The target was the sulfur reduction protein DsrE, from Bacteroidota.

Target sequence: MKTIFYSTVVIVMTLFTSCGSLAQNTVDTNKNNYVVLTKKVPQLEPIILTAEALKEEDGSNFGQFEVIICGKEIGDITDSSKMNGFIVRAENVGVKLVACGFSLNKFKVDTTKVPDEMKTVENGILYNLQLQKKGYNSLSL

Starting nanobody, numbered sequentially along the chain: QVQLVESGGALVQPGGSLRLSCAASGFTVSSRSMRWYRQAPGKEREWVAGMKRFDGDTSYEDSVKGRFTISRDDARNTVYLQMNSLKPEDTAVYYCNVLVDKRYWGQGTQVTVSS

Backbone model:
């Protein structure tokens, strides 16, 4: 009687592993997805270190990792000496860098100098909440 | 060492088509966001098209949308810019660009659209 139950459990576990062939380049609600909102470019250092650690920990369950930069100091994203290293490291680990368009406009940032590698959204706070509605694990600094 | 070599520029008539190539070495084109820029005489270099690494999103400057297409051949380690319905204002030197440890540019390829 106990042996039959173990065999049933093994069959169920095998079926779950055969479903693991999902596409890796789309948002996958079965993976761990992350969003961090920050107001300061230097905070990208600990944020990217966190993404590296979570990628190691999660393995194939590592999904999307997005960072939204908002706030008074957003103009620092136009300084290539501050940003280029972060952009390269973000691409290496799988971090998407997102600029808040509201902040860019409010603080009069020259948008022609925003790195082309970054996505700009109209409102970074709204975008953060939209990602949370999709089940992203969220942290705001 | 990272190197980018553009080719495919030519003299064409308005309404014509060209395909530009950017052959890359020293990195894998699928591992980075890739971009095309152009520079007309006496003007600043301007962004034309981009392809982001992670979601494969392509984006285009407004004046080229629907006419230009960026694409990638991972087996040849090459990025392309298909240019259709060419106009005289598309006349420029075209560059590809990547950020690896710093920004790298090719030497460029001349596109001239003239009747």
């Amino acid at each position: 009687m106990k042996t039959i139950f173990y065999s049933t459990v093994v069959i169920v576990m095998t079926l779950f592993t055969s479903c693991g062939s999902l596409a890796q380049n789309t948002v996958d609600t079965n993976k761990n997805n992350y969003v961090v909102l920050t107001k300061k470019v230097p905070q990208l250092e600990p944020i990217i270190l966190t993404a590296e650690a979570l990628k190691e920990e999660d393995g194939s369950n590592f999904g999307q990792f997005e960072v939204i930069i908002c706030g008074k100091e957003i103009g620092d994203i136009t300084d290539s000496s501050k940003m280029n290293g972060f952009i390269v490291r973000a691409e290496n680990v799988g971090v998407k860098l997102v600029a808040c368009g509201f902040s860019l406009n409010k603080f009069k940032v020259d948008t022609t100098k925003v790195p082309d590698e970054m996505k700009t959204v109209e409102n970074g706070i709204l975008y953060n909440l939209q990602l949370q509605k999709k089940g992203y694990n969220s942290l705001s600094l | 060492q990272v190197q980018l070599v553009e080719s495919g520029g030519a003299l064409v008539q308005p309404g014509g088509s060209l395909r530009l190539s950017c052959a890359a070495s020293g990195f894998t084109v699928s591992s980075r966001s890739m971009r095309w820029y152009r520079q007309a005489p006496g003007k600043e270099r301007e962004w034309v098209a981009g392809m982001k690494r992670f979601d494969g999103d392509t984006s285009y400057e407004d004046s080229v949308k629907g006419r230009f297409t960026i694409s990638r051949d991972d087996a040849r380690n090459t990025v392309y810019l298909q240019m259709n319905s060419l106009k005289p204002e598309d006349t420029a030197v075209y560059y590809c660009n990547v950020l690896v440890d710093k920004r790298y540019w090719g030497q460029g390829t001349q596109v001239t659209v003239s009747s």

Every structure here was predicted, and every verdict on binding came from scoring those modelled interfaces rather than from measurement.

The first design swapped S to T at position 33, in the binder's CDR1. The serine made hydrogen bonds to target E91, one through its backbone. The result was a predicted loss, so the starting nanobody remained our baseline, the design to beat. The variant could not be placed reliably on the target; perhaps threonine's extra methyl group crowded a close fit.

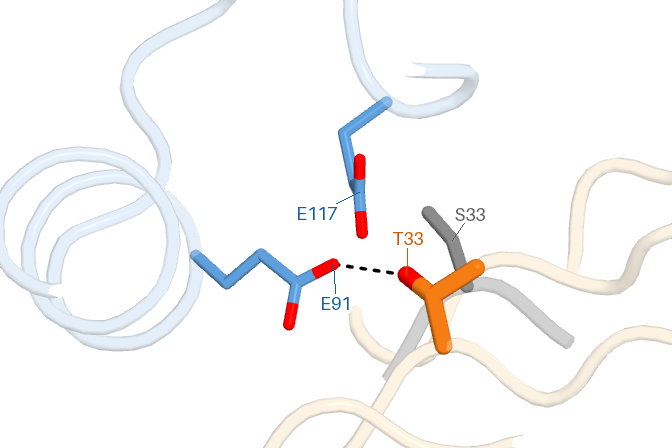
S to T at position 33, with the old side chain in gray, the new one in orange, and target E91 and E117 in blue. Only one of the repeated predictions is pictured each time, with dashes for its possible hydrogen bonds; the text counts only contacts that most of the models share.

Next came D to K at position 101, a charge reversal at a CDR3 residue with no lasting target contact. Predicted binding was essentially unchanged, and the baseline stayed. The variant's pose was uncertain, but the tie suggested that charge mattered little here.

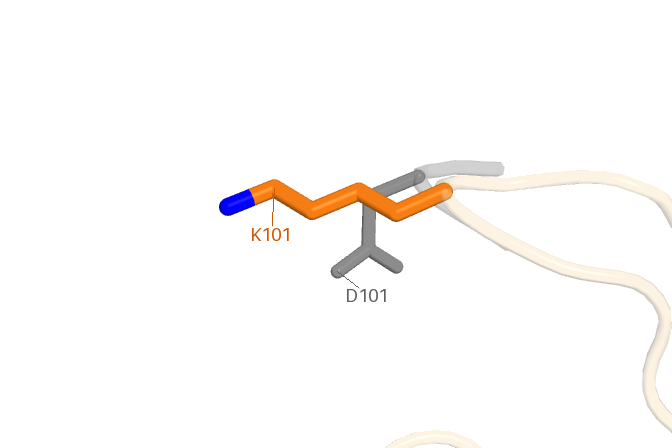
D to K at position 101, with no target residue near enough to draw.

In CDR2, we had K to Y at position 52, where the lysine only grazed the target stretch from D116 to K119. This swap was predicted to boost binding, and it entered the baseline. The tyrosine lay against target E117 and K119. Binder D57 also gained a salt bridge to K119, while binder D55 lost its bridge to target K96. The ring probably offered a broader packing surface while removing a positive charge beside K119.

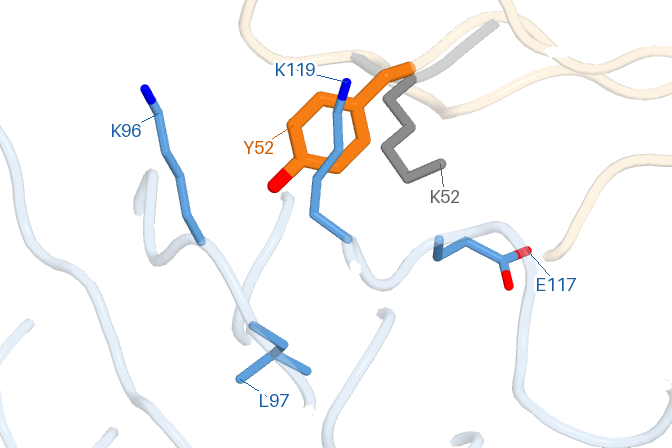
K to Y at position 52, with the old binder laid onto the new pose, near target K96, E117 and K119.

The following design paired D to E at position 101 with K to E at position 102. Neither CDR3 residue had a steady partner on the target. By the score it was about level with the baseline, and it was not kept. The glutamates found no partners either, which likely explained the indifference.

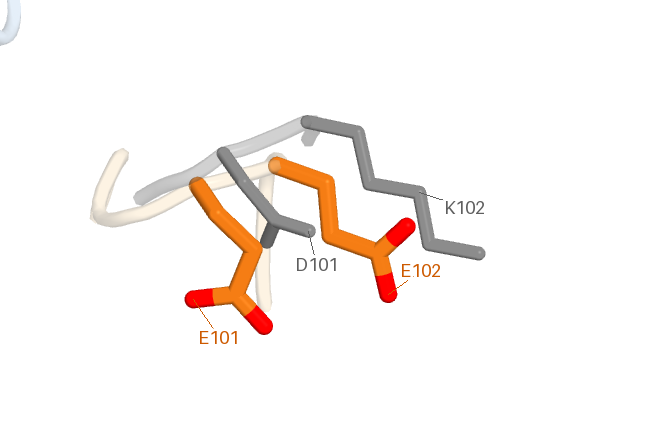
D to E at position 101 and K to E at position 102, with no target residue within drawing range.

Then came D to T at position 57, the CDR2 aspartate bridged to target K119. Predicted binding was sharply reduced, and the aspartate stayed. No dependable pose emerged, but a neutral threonine cannot form a salt bridge, so losing that charge pair was the likely cost.

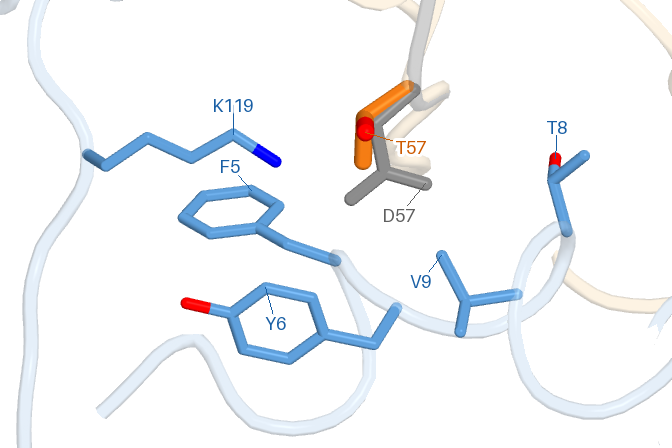
D to T at position 57, laid onto the earlier pose, with target F5, Y6, T8, V9 and K119.

Another design combined S to R at position 33 with R to T at position 103. The serine bonded to target E91 and by now also touched target E117, the salt-bridge partner of CDR3's R103. This was expected to be a much weaker binder and was set aside. The model gave no trustworthy placement. Crowding at 33, the missing charge at 103, or both could have been responsible.

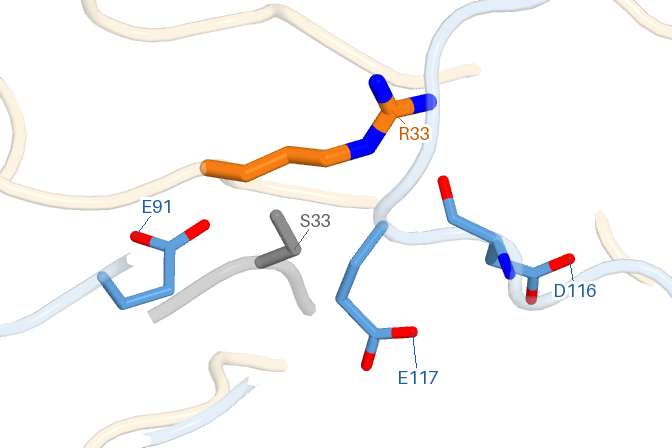
S to R at position 33, with target E91, D116 and E117.

What about R to S at position 103 alone, again replacing the arginine paired with target E117? That brought a large predicted loss, leaving the baseline as it was. Although the pose was unresolved, the result suggested that the interface relied on a long, positive side chain reaching this glutamate.

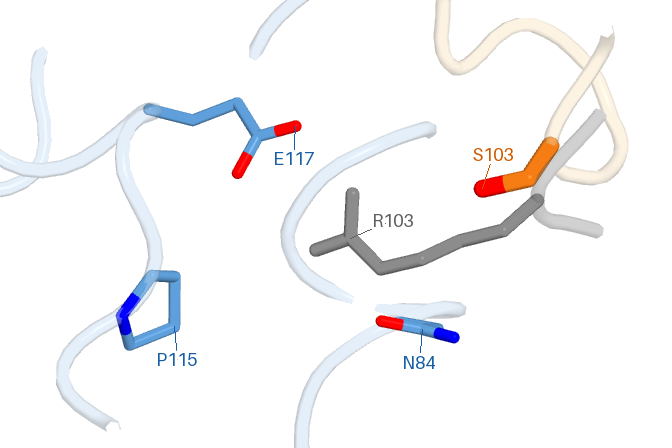
R to S at position 103, with target N84, P115 and E117.

Back in CDR2, the swap was F to R at position 54. The phenylalanine rested on target E91, G94, V95 and K96. The design was far inferior by the score and was dropped. With no reliable pose to inspect, we could only infer that a long, positive side chain suited this spot beside K96 poorly.

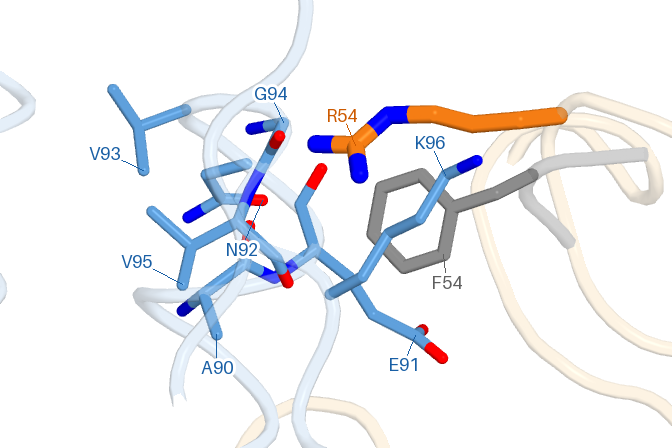
F to R at position 54, laid onto the earlier pose, with target residues A90 through K96.

Then we had V to P at position 100, a CDR3 residue that just brushed target V88. The swap was predicted to diminish binding greatly and went no further. The complex could not be modelled with confidence, and so faint a contact hardly explained the drop. Proline restricts the backbone and lacks an amide hydrogen, so it may have distorted the loop.

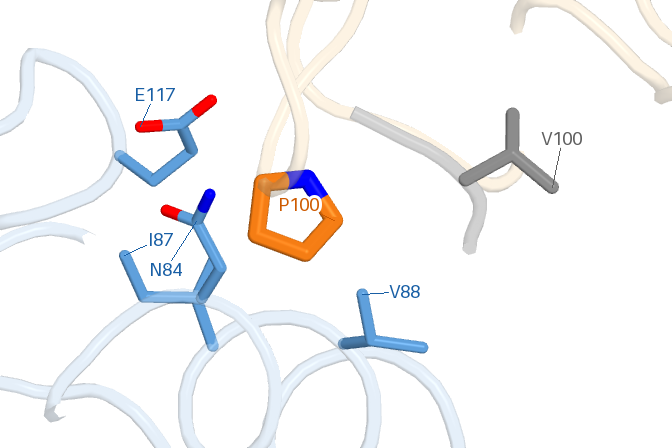
V to P at position 100, laid onto the earlier pose, with target N84, I87, V88 and E117.

The next design joined F to P at position 54 with K to E at position 102. The phenylalanine covered target E91 and G94 through K96, while the lysine had no steady contact. Predicted binding was improved, and both swaps joined the baseline. In a shifted pose, the proline sat against target G94 and K96, and binder E102 remained free. Binder D55 packed against K96 and recovered that salt bridge, and binder R35 gained packing on target E117. A compact proline may have let CDR2 settle differently, though neither swap was tested alone.

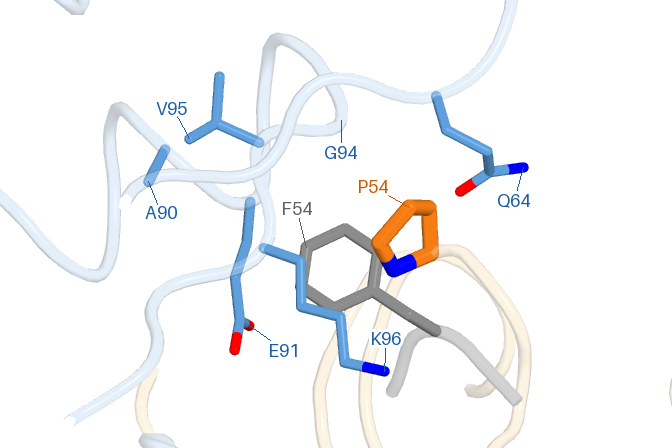
F to P at position 54, with target residues including E91, G94 and K96.

In CDR1 came R to N at position 35. The arginine lay against target D116 and E117 and formed a salt bridge with the latter. The outcome was a large predicted gain, giving us a new baseline. The asparagine kept only the D116 contact. Binder Y37, in the framework, gained packing on D116, and binder L99 lost touch with E117. Why would surrendering a salt bridge help? The contacts did not settle that, but a shorter side chain may have given D116 room to nestle against the framework.

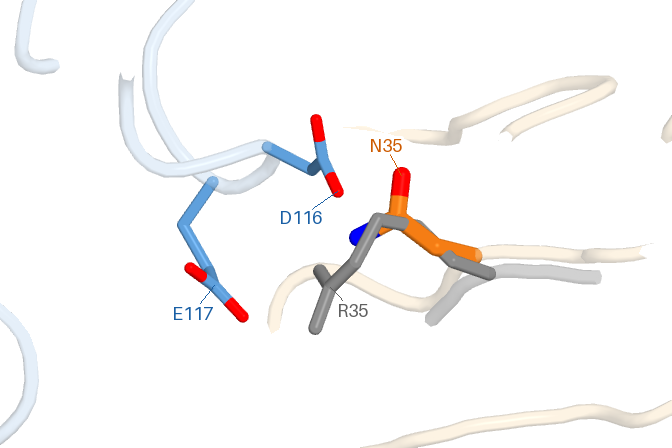
R to N at position 35, with target D116 and E117.

We then had D to N at position 55 with L to Y at position 99. The aspartate bridged to target K96, though it sat near the like charge of target E66. The leucine, in CDR3, leaned on the target helix at N84, I87 and V88. Predicted binding was greatly reduced, and neither swap was kept. The binder took a different pose, with N55 lacking a steady partner and Y99 against target D116 and E117. Losing either the charge pair or the helix packing could have undone the earlier arrangement.

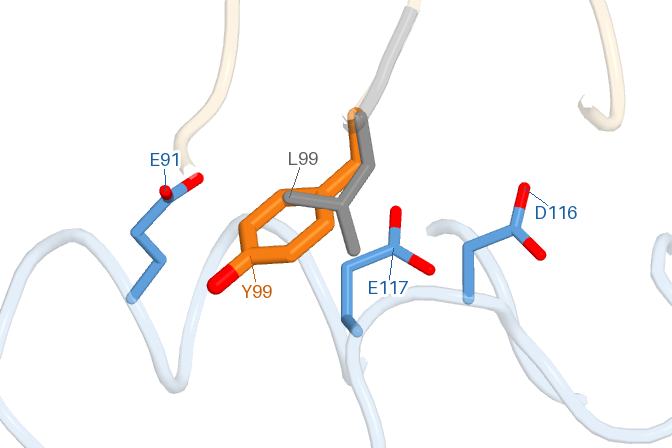
L to Y at position 99, with the old binder laid onto the new pose, near target E91, D116 and E117.

Two CDR2 swaps followed: P to Y at position 54 and T to N at position 58. The proline touched target G94 and K96, and the threonine skimmed target K119. By the score this design was far inferior, so the baseline held. The tyrosine packed against target E91 and G94 and hydrogen-bonded to their backbones, while binder N58 made no lasting contact. The pose shifted, relieving like-charge encounters but separating binder N35 from target D116. Accommodating the ring may have cost more than its bonds returned, though the swap at 58 could have shared the blame.

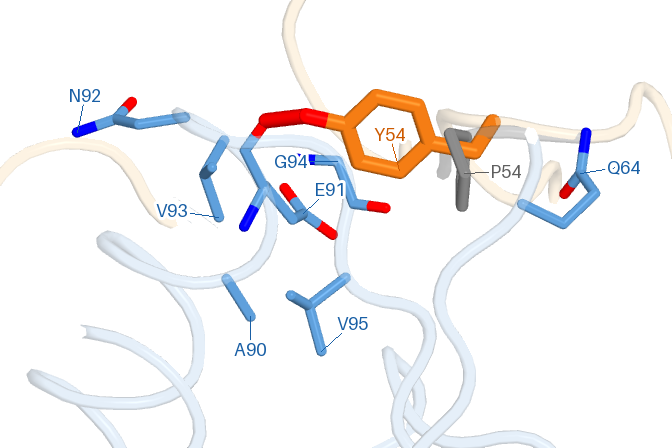
P to Y at position 54, with target Q64 and A90 through V95.

In CDR3, V to A at position 100 came together with D to K at position 101. The valine lightly touched target V88, and the aspartate had no regular partner. This was expected to be a stronger binder, and it became the baseline. The alanine still only grazed V88 and the lysine stayed free, but binder L99 regained its packing on target E117. The loop may have adjusted subtly. The lysine alone had made little difference earlier, hinting at a role for alanine, but that was on a different baseline.

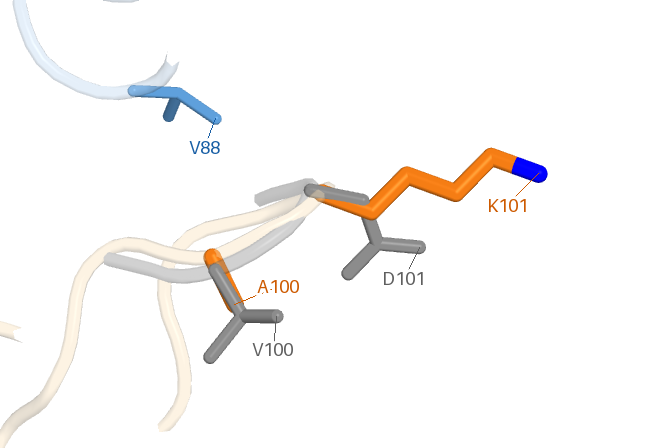
V to A at position 100 and D to K at position 101, with target V88.

Next were R to H at position 32 and N to H at position 35, both in CDR1. The arginine hydrogen-bonded to target N92, and the asparagine rested on target D116. A large predicted loss ruled the pair out. H32 merely brushed target E91, while H35 contacted D116 and E117. Binder Y52 gained a bond to the D116 backbone, but binder S33 and D55 lost packing on target E117 and K96, respectively. The missing N92 bond and renewed bulk at 35 were both plausible causes.

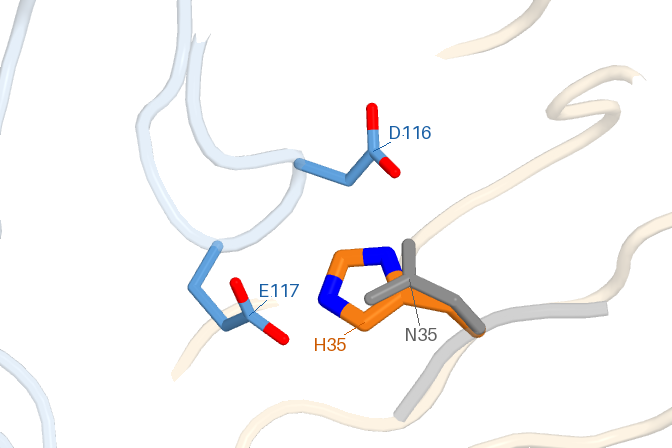
N to H at position 35, with target D116 and E117.

Then came S to N at position 33, replacing the serine that bonded to target E91 and touched target E117. The swap was predicted to diminish binding severely, so serine stayed. The asparagine kept those contacts, adding packing on E91 and a bond to the E117 backbone. Elsewhere, however, binder N35 lost its packing on target D116, as did binder P54 and D55 on target K96. Like threonine and arginine, asparagine was probably too large here, wedging its neighbours away.

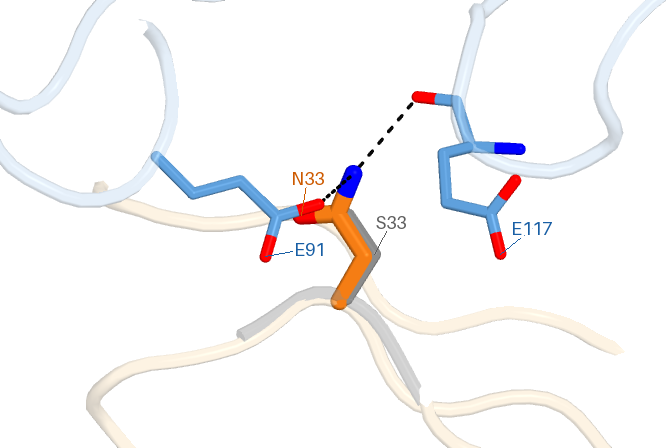
S to N at position 33, with target E91 and E117.

The best design overall therefore carried Y52, P54, E102, N35, A100 and K101 as its changed residues. It was far superior to the start by the score, and its interface was predicted with confidence.

Final sequence: QVQLVESGGALVQPGGSLRLSCAASGFTVSSRSMNWYRQAPGKEREWVAGMYRPDGDTSYEDSVKGRFTISRDDARNTVYLQMNSLKPEDTAVYYCNVLAKERYWGQGTQVTVSS

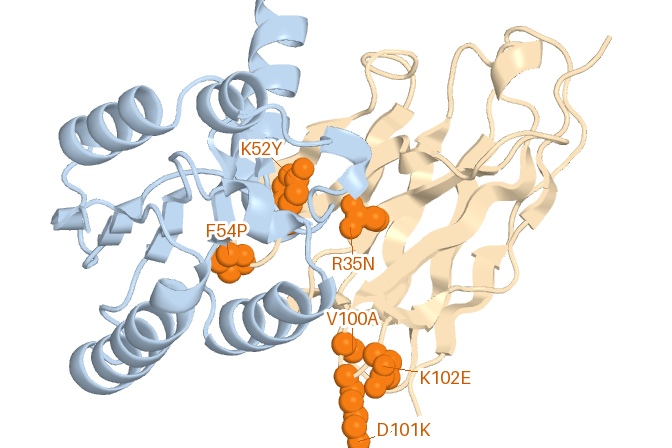
The final complex, with the target in pale blue, the binder in pale orange, and side chains that differ from the start as orange spheres.

So what did this target want from a binder? The predictions favored complementary charges at particular spots: binder R103 against target E117, and binder D55 and D57 against the target's strand lysines, K96 and K119. They favored an aromatic Y52 across target E117 to K119, and a short, neutral N35 joining framework Y37 and W47 around target D116. Along the target helix, the best design kept a hydrophobic L99 for packing, a small S33 bonded to target E91, and R32 bonded to target N92. A compact P54 lay against target G94 and K96.

The predictions argued against enlarging position 33, removing the charge at 57 or 103, and placing arginine at 35 or 54 or proline at 100. Positions 101 and 102 appeared tolerant of either charge. Above all, they favored side chains that let their neighbours stay seated over larger ones that added contacts of their own.